Target, a DUF3060 domain-containing protein from Methylopila: MSGLKRMVLAAGLLAAGPIGFASAEELKIEGVGISRDLVCAEGDEVGVYGAENEVRITGPCRSIVVHGSKHKVTFETAGSLEVSGSENSAKGGEVEKLAVSVDQQTVEATLRARNGAAEAVIAGVEHKVTLTVASASRLTVNGVNNAVSWAAAKGAPAPAVSSGGAGNQVTRRG

Starting binder, a 78-residue minibinder: MNKEILKEFAELQKEFFRKFLEYSKYKNAGNPEEFLKEFREIKKRLEELLSKLSAEEILELYKEQQEVEKEFMEELKR

The predicted pose of the binder on its target:
């Protein structure tokens, strides 16, 4: 059930949509050790903040932000996925834009864009990122000792790869 | 809210990101093994400080950290 229906919104809410704050519902998990299941509807945004939260996300999200430490997040699809902080895990399906930063993140995702190229930017220390490339994609890996593996789905071209720093491993699977 | 712990966390966090930026932007900035050792020591101290904070303090800290992190990541792009 969407938050708009639960709030029993007055008809005037839509009248303010183009001009004001209409219903920008961001689904936030803010805490330490929270366990939660979330369902995105098209356009929804999810934020997971704090530490050690475990969140299972289904449905198509516009964006997912995972920031903090030791979160464990699963998802189905997102327009963008940002994983920052330290030792977070985010595993799921298709994303168009992926950003993984700072320290020791573990990410699994499929890169797919409807138009143009999907993009993954991995920057930091000792990230472990496992990708399936399902459409034209750019992959940038900067930092130290990052491990990034990718495999091309049927009919997808190999990603354009740019790598800088030291000890990074960018490897094609199978 | 413990101001001394929060101040130490902020100072160590800035040092953490400065070292990260140095290594990510300047390829021959030094010995990678020594860099990682220092990076891990700072991380260990940050985790110790975090363990002393309440959930509310942790959330406030991560909100501030996110802003600092954005600034350093933008610097990395330059």
């Amino acid at each position: 059930m969407s938050g708009l229906k639960r709030m029993v919104l007055a008809a005037g809410l839509l009248a303010a949509g183009p001009i004001g704050f209409a219903s920008a519902e961001e689904l936030k998990i803010e805490g330490v050790g929270i366990s939660r299941d979330l369902v995105c509807a098209e356009g929804d945004e999810v934020g997971v903040y704090g530490a050690e939260n475990e969140v299972r996300i289904t449905g198509p999200c516009r964006s997912i932000v995972v920031h903090g430490s030791k979160h464990k997040v699963t998802f189905e699809t997102a327009g963008s996925l940002e994983v920052s902080g330290s030792e977070n895990s985010a595993k799921g399906g298709e994303v168009e834009k992926l950003a993984v930063s700072v320290d020791q993140q573990t990410v699994e995702a499929t890169l797919r864009a409807r138009n143009g190229a999907a993009e993954a930017v991995i920057a930091g220390v000792e990230h472990k990122v496992t990708l399936t490339v399902a459409s034209a994609s750019r992959l940038t890996v900067n930092g130290v000792n990052n491990a990034v593996s990718w495999a091309a789905a049927k009919g997808a071209p190999a990603p354009a790869v740019s790598s800088g720093g030291a000890g990074n491993q960018v490897t094609r699977r199978g | 809210m413990n101001k001394e712990i929060l101040k130490e966390f902020a100072e160590l966090q800035k040092e953490f990101f400065r070292k990260f930026l140095e290594y990510s932007k300047y390829k021959n900035a030094g010995n990678p093994e020594e860099f990682l050792k220092e990076f891990r020591e700072i991380k260990k101290r940050l985790e110790e400080l975090l363990s002393k904070l309440s959930a509310e303090e942790i959330l406030e800290l991560y909100k501030e950290q996110q802003e600092v992190e954005k600034e350093f990541m933008e610097e990395l792009k330059r």

The site spanned a series of target strands and their adjoining loops. Binder helix 1 lay against target V102, V125 and V144. Helix 2 shared the latter two valines and also faced the acidic E87, D103 and E126. Helix 3 ran from target E30 and V32, past Y49 and H67, to A123.

Every structure and every effect on binding below was a computational call, and none was measured. Each variant was compared with the parent sequence, meaning the best design at that point.

## Variant 1: F39M/L59K

Engineered into the parent sequence, F39M/L59K was predicted to loosen binding sharply. Binder F39 had rested against target D103 and V125, whereas the flexible methionine found no lasting contact. K59 stayed beside target E30 and G31 but lost Y49 and formed no salt bridge. Either loss of nonpolar contact could have been responsible.

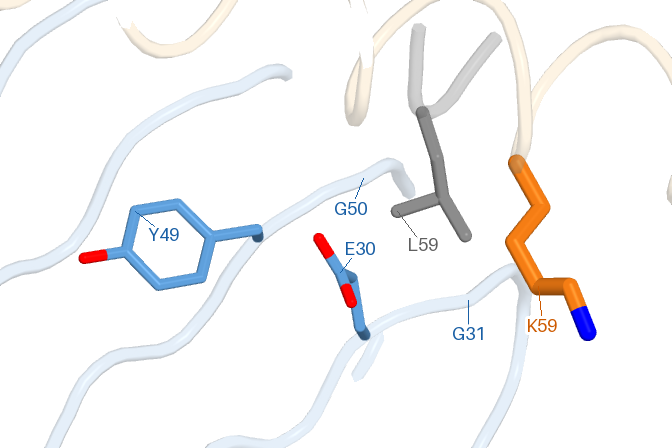
L59K near target E30, G31 and Y49, with the old side chain in gray, the new one in orange and target residues in blue. Here and below, any dashes link polar atoms that lie close in one sampled model; the discussion ignores those that don't recur across predictions.

## Variant 2: F39S/K43M

F39S/K43M was expected to impair binding severely. No reliable bound arrangement emerged, so the new contacts could not be read. Serine removed the ring beside target V125, and methionine removed the charge with which binder K43 had paired with target E87 and D103.

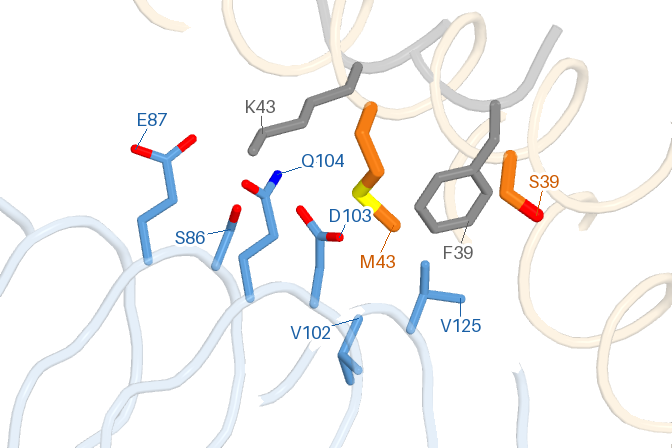
F39S and K43M with target E87, D103, Q104 and V125.

## Variant 3: Y62Q/Q66Y

For Y62Q/Q66Y, predicted affinity stayed about level. In helix 3, Q62 kept the backbone hydrogen bond with target H67 but gave up tyrosine's bond to S69. Y66 reached target V65 and hydrogen-bonded to E82. Gains and losses may have cancelled, and the parent was kept.

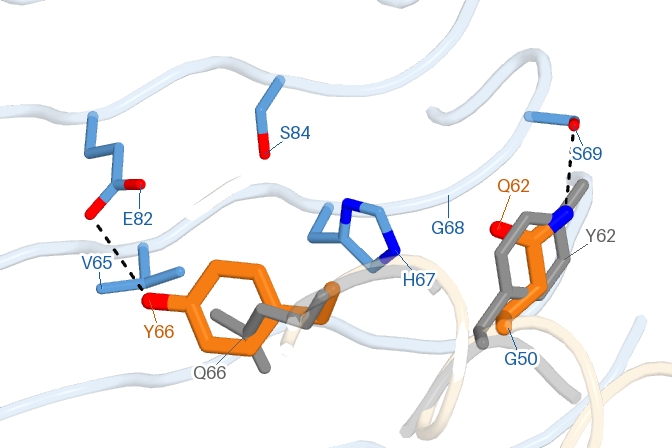
Y62Q and Q66Y with target V65, H67, S69 and E82.

## Variant 4: K43E/M73Y

In silico, the K43E/M73Y variant's affinity fell far below the parent's. Again the complex could not be modelled with confidence. Glutamate put a negative charge where lysine had met target E87 and D103, making repulsion a plausible cause. The bulkier tyrosine might also have fitted poorly where binder M73 had touched target S101 and A123.

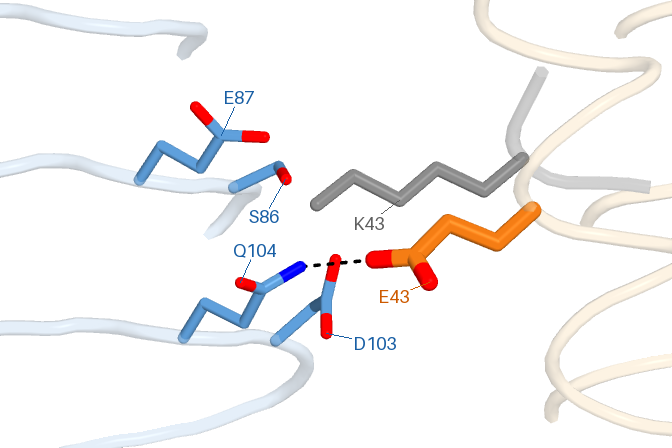
K43E with target E87, D103 and Q104.

## Variant 5: Y62F/Q65S

In terms of predicted binding, Y62F/Q65S left the binder on par with the parent. F62 lost its hydrogen bonds to target H67 and S69, but its ring still covered G50 and G68. Binder S65 hydrogen-bonded to H67, which glutamine had only grazed. The tyrosine hydroxyl seemed dispensable, at least alongside this serine. Neither substitution was retained.

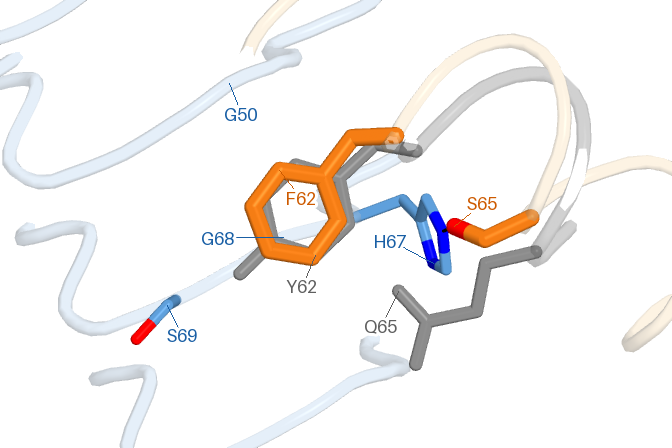
Y62F and Q65S with target G50, H67, G68 and S69.

## Variant 6: F17K/K63M

The F17K/K63M variant was predicted to engage the target less strongly than the parent did. In helix 1, F17 had leaned on target V102, and lysine made no persistent contact in its place. Binder M63 picked up target Y49, which apparently did not make up for removing a hydrophobic partner from the valine.

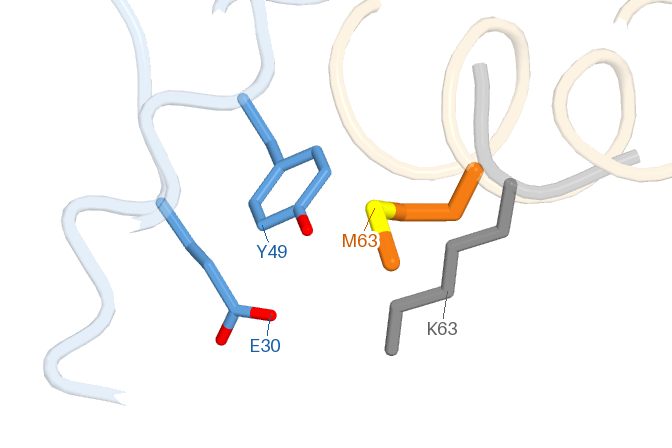
K63M with target E30 and Y49.

## Variant 7: A55L/I58V

Introduced into the parent, A55L/I58V weakened modelled binding. Binder L55 touched target V32 just as alanine had, so its extra bulk found no new partner. The shorter V58 no longer reached target G50, and binder K43 lost its hydrogen bond to Q104. A glycine offers no side chain, so the binder may need isoleucine's length to close the gap.

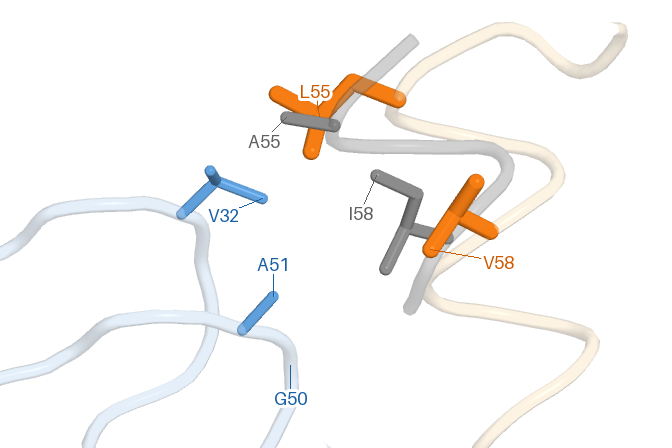
A55L and I58V with target V32, G50 and A51.

## Variant 8: R40Y/Q66T

R40Y/Q66T was predicted to reduce affinity. In helix 2, Y40 exchanged arginine's salt bridge with target E126 for a hydrogen bond and spread across Q104 and V125. In helix 3, T66 only brushed target Y49 and H67, where glutamine had sat firmly against the histidine. The lost charge pair or the shorter side chain could each have outweighed tyrosine's added surface.

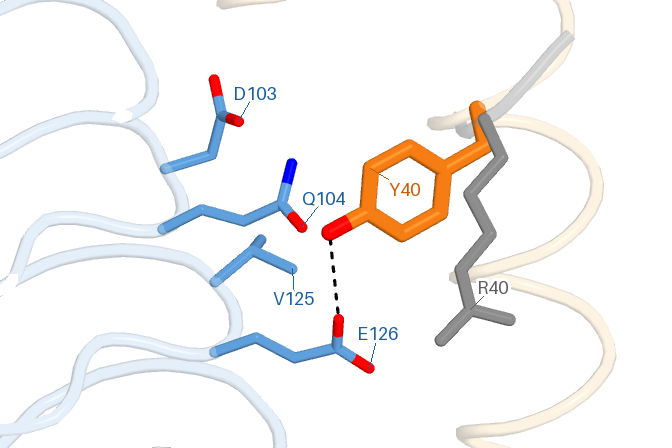
R40Y with target Q104, V125 and E126.

## Variant 9: I58F/E69F

With I58F/E69F, computed affinity went down. Binder F58 added target A51 to its G50 contact, while binder F69 left V102 for H67 and S84. Nearby, binder Y62 lost its backbone hydrogen bond with H67, and Q66 lost touch with the same residue. The larger rings may have disturbed the seating of helix 3.

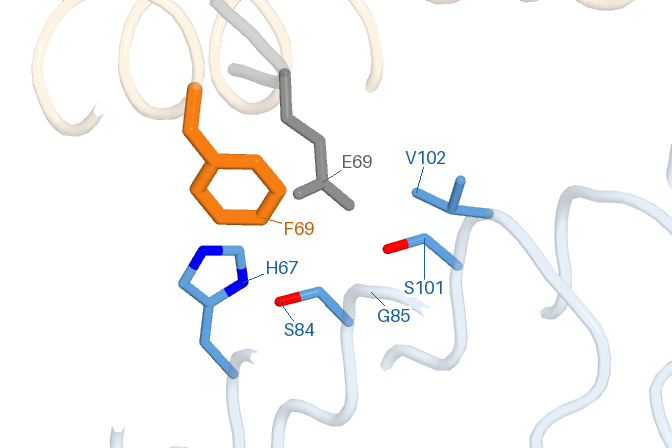
E69F with target H67, S84 and V102.

## Variant 10: L59M/Q66F

In silico, L59M/Q66F bound about as well as the parent. Binder M59 reproduced leucine's contacts with target E30, G31 and Y49, and F66 lay against Y49 and H67, although binder Y62 lost its backbone bond to H67. As in variant 3, a ring at position 66 seemed tolerated without clear benefit. The parent stayed unchanged.

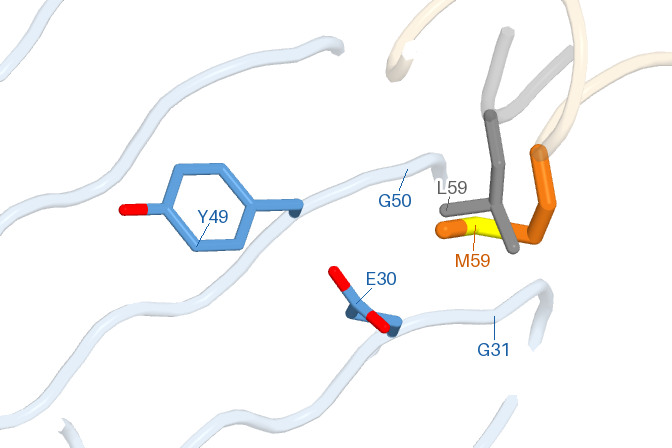
L59M with target E30, G31 and Y49.

## Variant 11: F35Y/K43R

In terms of modelled binding, F35Y/K43R made the binder superior to the parent. Binder Y35 touched target V144 as phenylalanine had. R43 kept the salt bridge to target D103 but switched its other partner from E87 to E126, which binder R40 released. Binder F16 also gained target D103 and V125.

Arginine's long reach and broad guanidinium group suit bridging separate carboxylates, making it the likelier contributor, though this variant did not isolate it. Both substitutions entered the parent sequence.

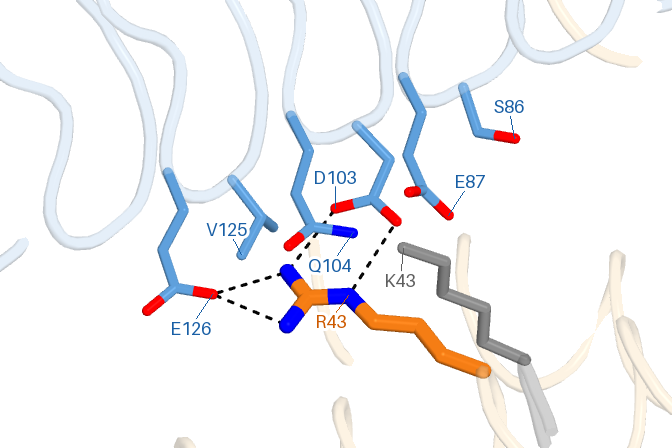
K43R with target E87, D103, Q104 and E126.

## Variant 12: L36F/M73A

The L36F/M73A variant was expected to hold the target less tightly than the new parent. Binder F36 kept target N145 but traded E126 for V144. Alanine at binder position 73 lost methionine's contact with target S101, presumably being too short, and binder Y62 lost its backbone bond to H67. Which substitution mattered more remained open.

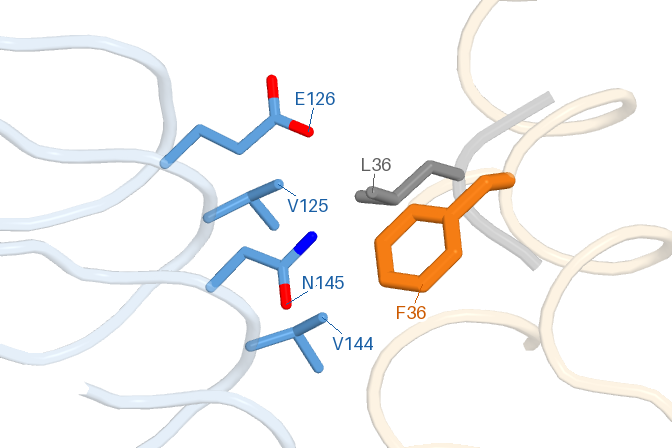
L36F with target E126, V144 and N145.

## Variant 13: R43K/Y62F

Built into the parent, R43K/Y62F loosened predicted binding. Binder K43 returned to target E87 and D103, leaving E126 to binder R40. F62 still lay over target G68 and S69 and kept the backbone bond with H67. Since Y62F had been tolerated in variant 5, the loss of arginine was the more likely cause.

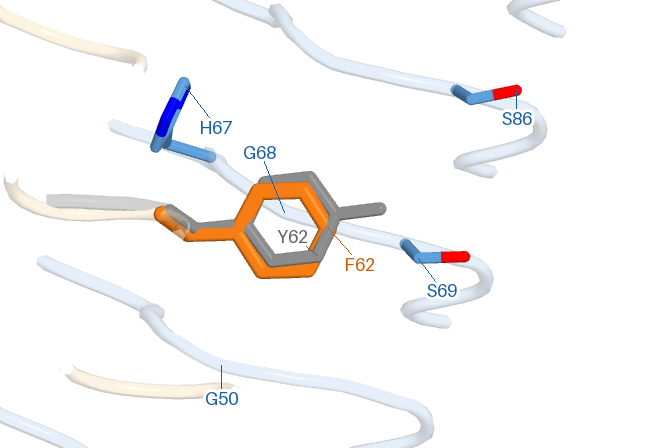
Y62F with target G50, H67, G68 and S69.

## Variant 14: F20M/L59V

F20M/L59V was predicted to improve binding by a wide margin. Binder M20 kept target G124 and V125 but gave up the ring's contacts with A123 and G143. V59 held target E30, left Y49 and picked up G31. Elsewhere, binder S24 reached target G143, I58 reached G50, and R43 hydrogen-bonded to Q104.

The slimmer side chains may have let the helices settle closer to these glycine-rich loops, though their separate contributions were unknown. Both were carried into the parent sequence.

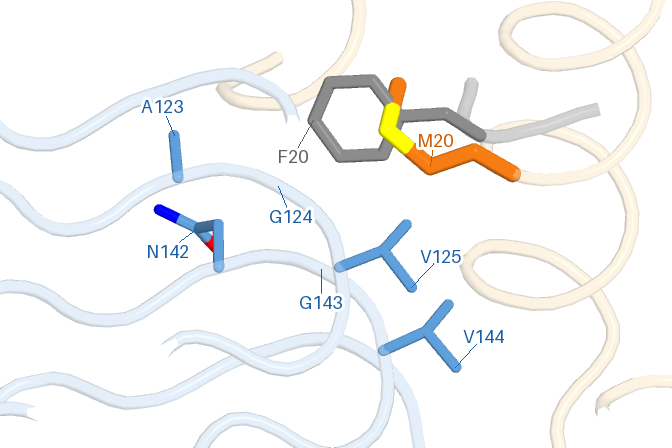
F20M with target A123, G124, V125 and G143.

## Variant 15: F39W/I58V

For F39W/I58V, predicted affinity dropped steeply. Binder F39 had spanned target V125 and V144, but tryptophan touched only V125. In helix 1, M20 lost V125 and S24 lost G143. Binder V58 retained target V32 and G50 this time. The contacts thus suggested an oversized ring at position 39, although I58V had also been part of an earlier decline.

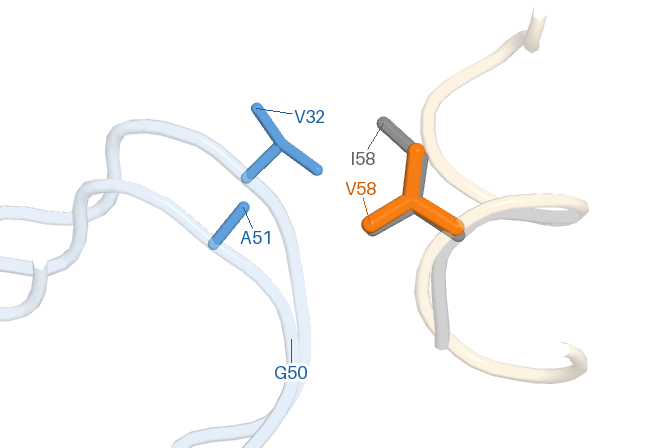
I58V with target V32, G50 and A51.

## Variant 16: R43K/E57D

In silico, the R43K/E57D variant's affinity declined greatly relative to the parent. Binder K43 paired with target E87 and D103 and hydrogen-bonded to S86 and Q104, but did not bridge to E126. Binder position 57 had no stable target contact before or after. This pointed to arginine again, although aspartate could also have weakened helix 3.

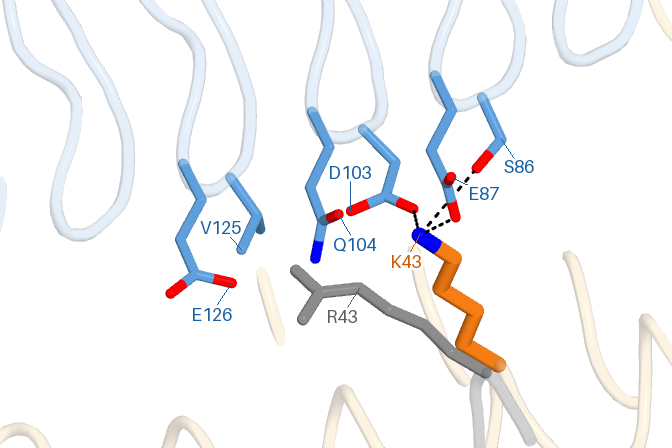
R43K with target S86, E87, D103, Q104 and E126.

## Variant 17: R43K/A55N

In terms of computed binding, R43K/A55N made the binder far inferior to the parent. Lysine again paired with target E87 in place of E126, and binder N55 set a polar amide against the hydrophobic target V32. The binder shifted on the site, with M20 losing target V125 and E47 losing its salt bridge to target K70. Both substitutions may have contributed.

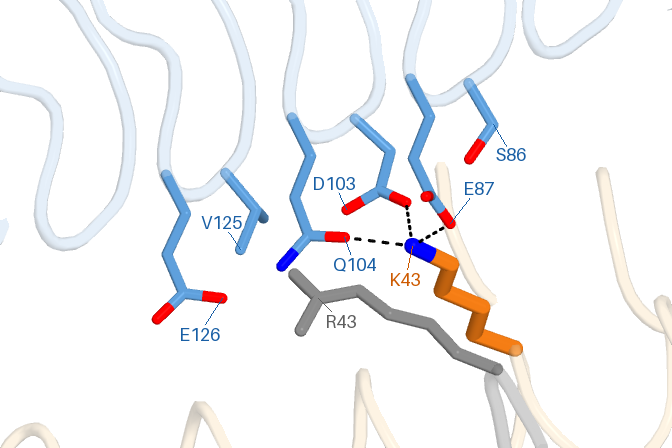
R43K with target E87, D103, Q104 and E126.

## Final design and target preferences

The best design was variant 14, which carried F20M/F35Y/K43R/L59V relative to the start. It had a confidently modelled interface and was predicted to bind far better than the starting binder.

Final sequence: MNKEILKEFAELQKEFFRKMLEYSKYKNAGNPEEYLKEFREIRKRLEELLSKLSAEEIVELYKEQQEVEKEFMEELKR

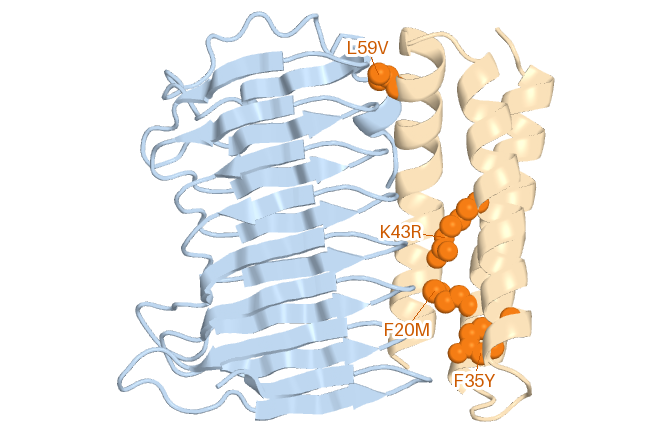
The whole final complex, with the target in pale blue, the binder in pale orange and the side chains that differ from the start as orange spheres.

The predictions favored arginine at binder position 43, bridging target D103 and E126. Every variant that reverted it to lysine lost ground, and those with a neutral or acidic residue there could not be placed reliably. Around the target's exposed valines, they favored hydrophobic cover: F17 on V102, F39 across V125 and V144, and an aromatic ring at 35 on V144. Variants with smaller or larger replacements for F39 all fared much worse, though each carried a second substitution.

Near the target's glycines, the favored side chains were nonpolar and moderate in size, with M20 and V59 as a pair and isoleucine at 58. Alanine at 55 and methionine at 73 were never bettered. Binder positions 62 and 66, beside target H67, were more permissive, accepting aromatic rings or glutamine. On these predictions, a design should avoid losing the positive charge at 43, putting lysine at 17 or 59, or adding bulk at 39, 55 or 58.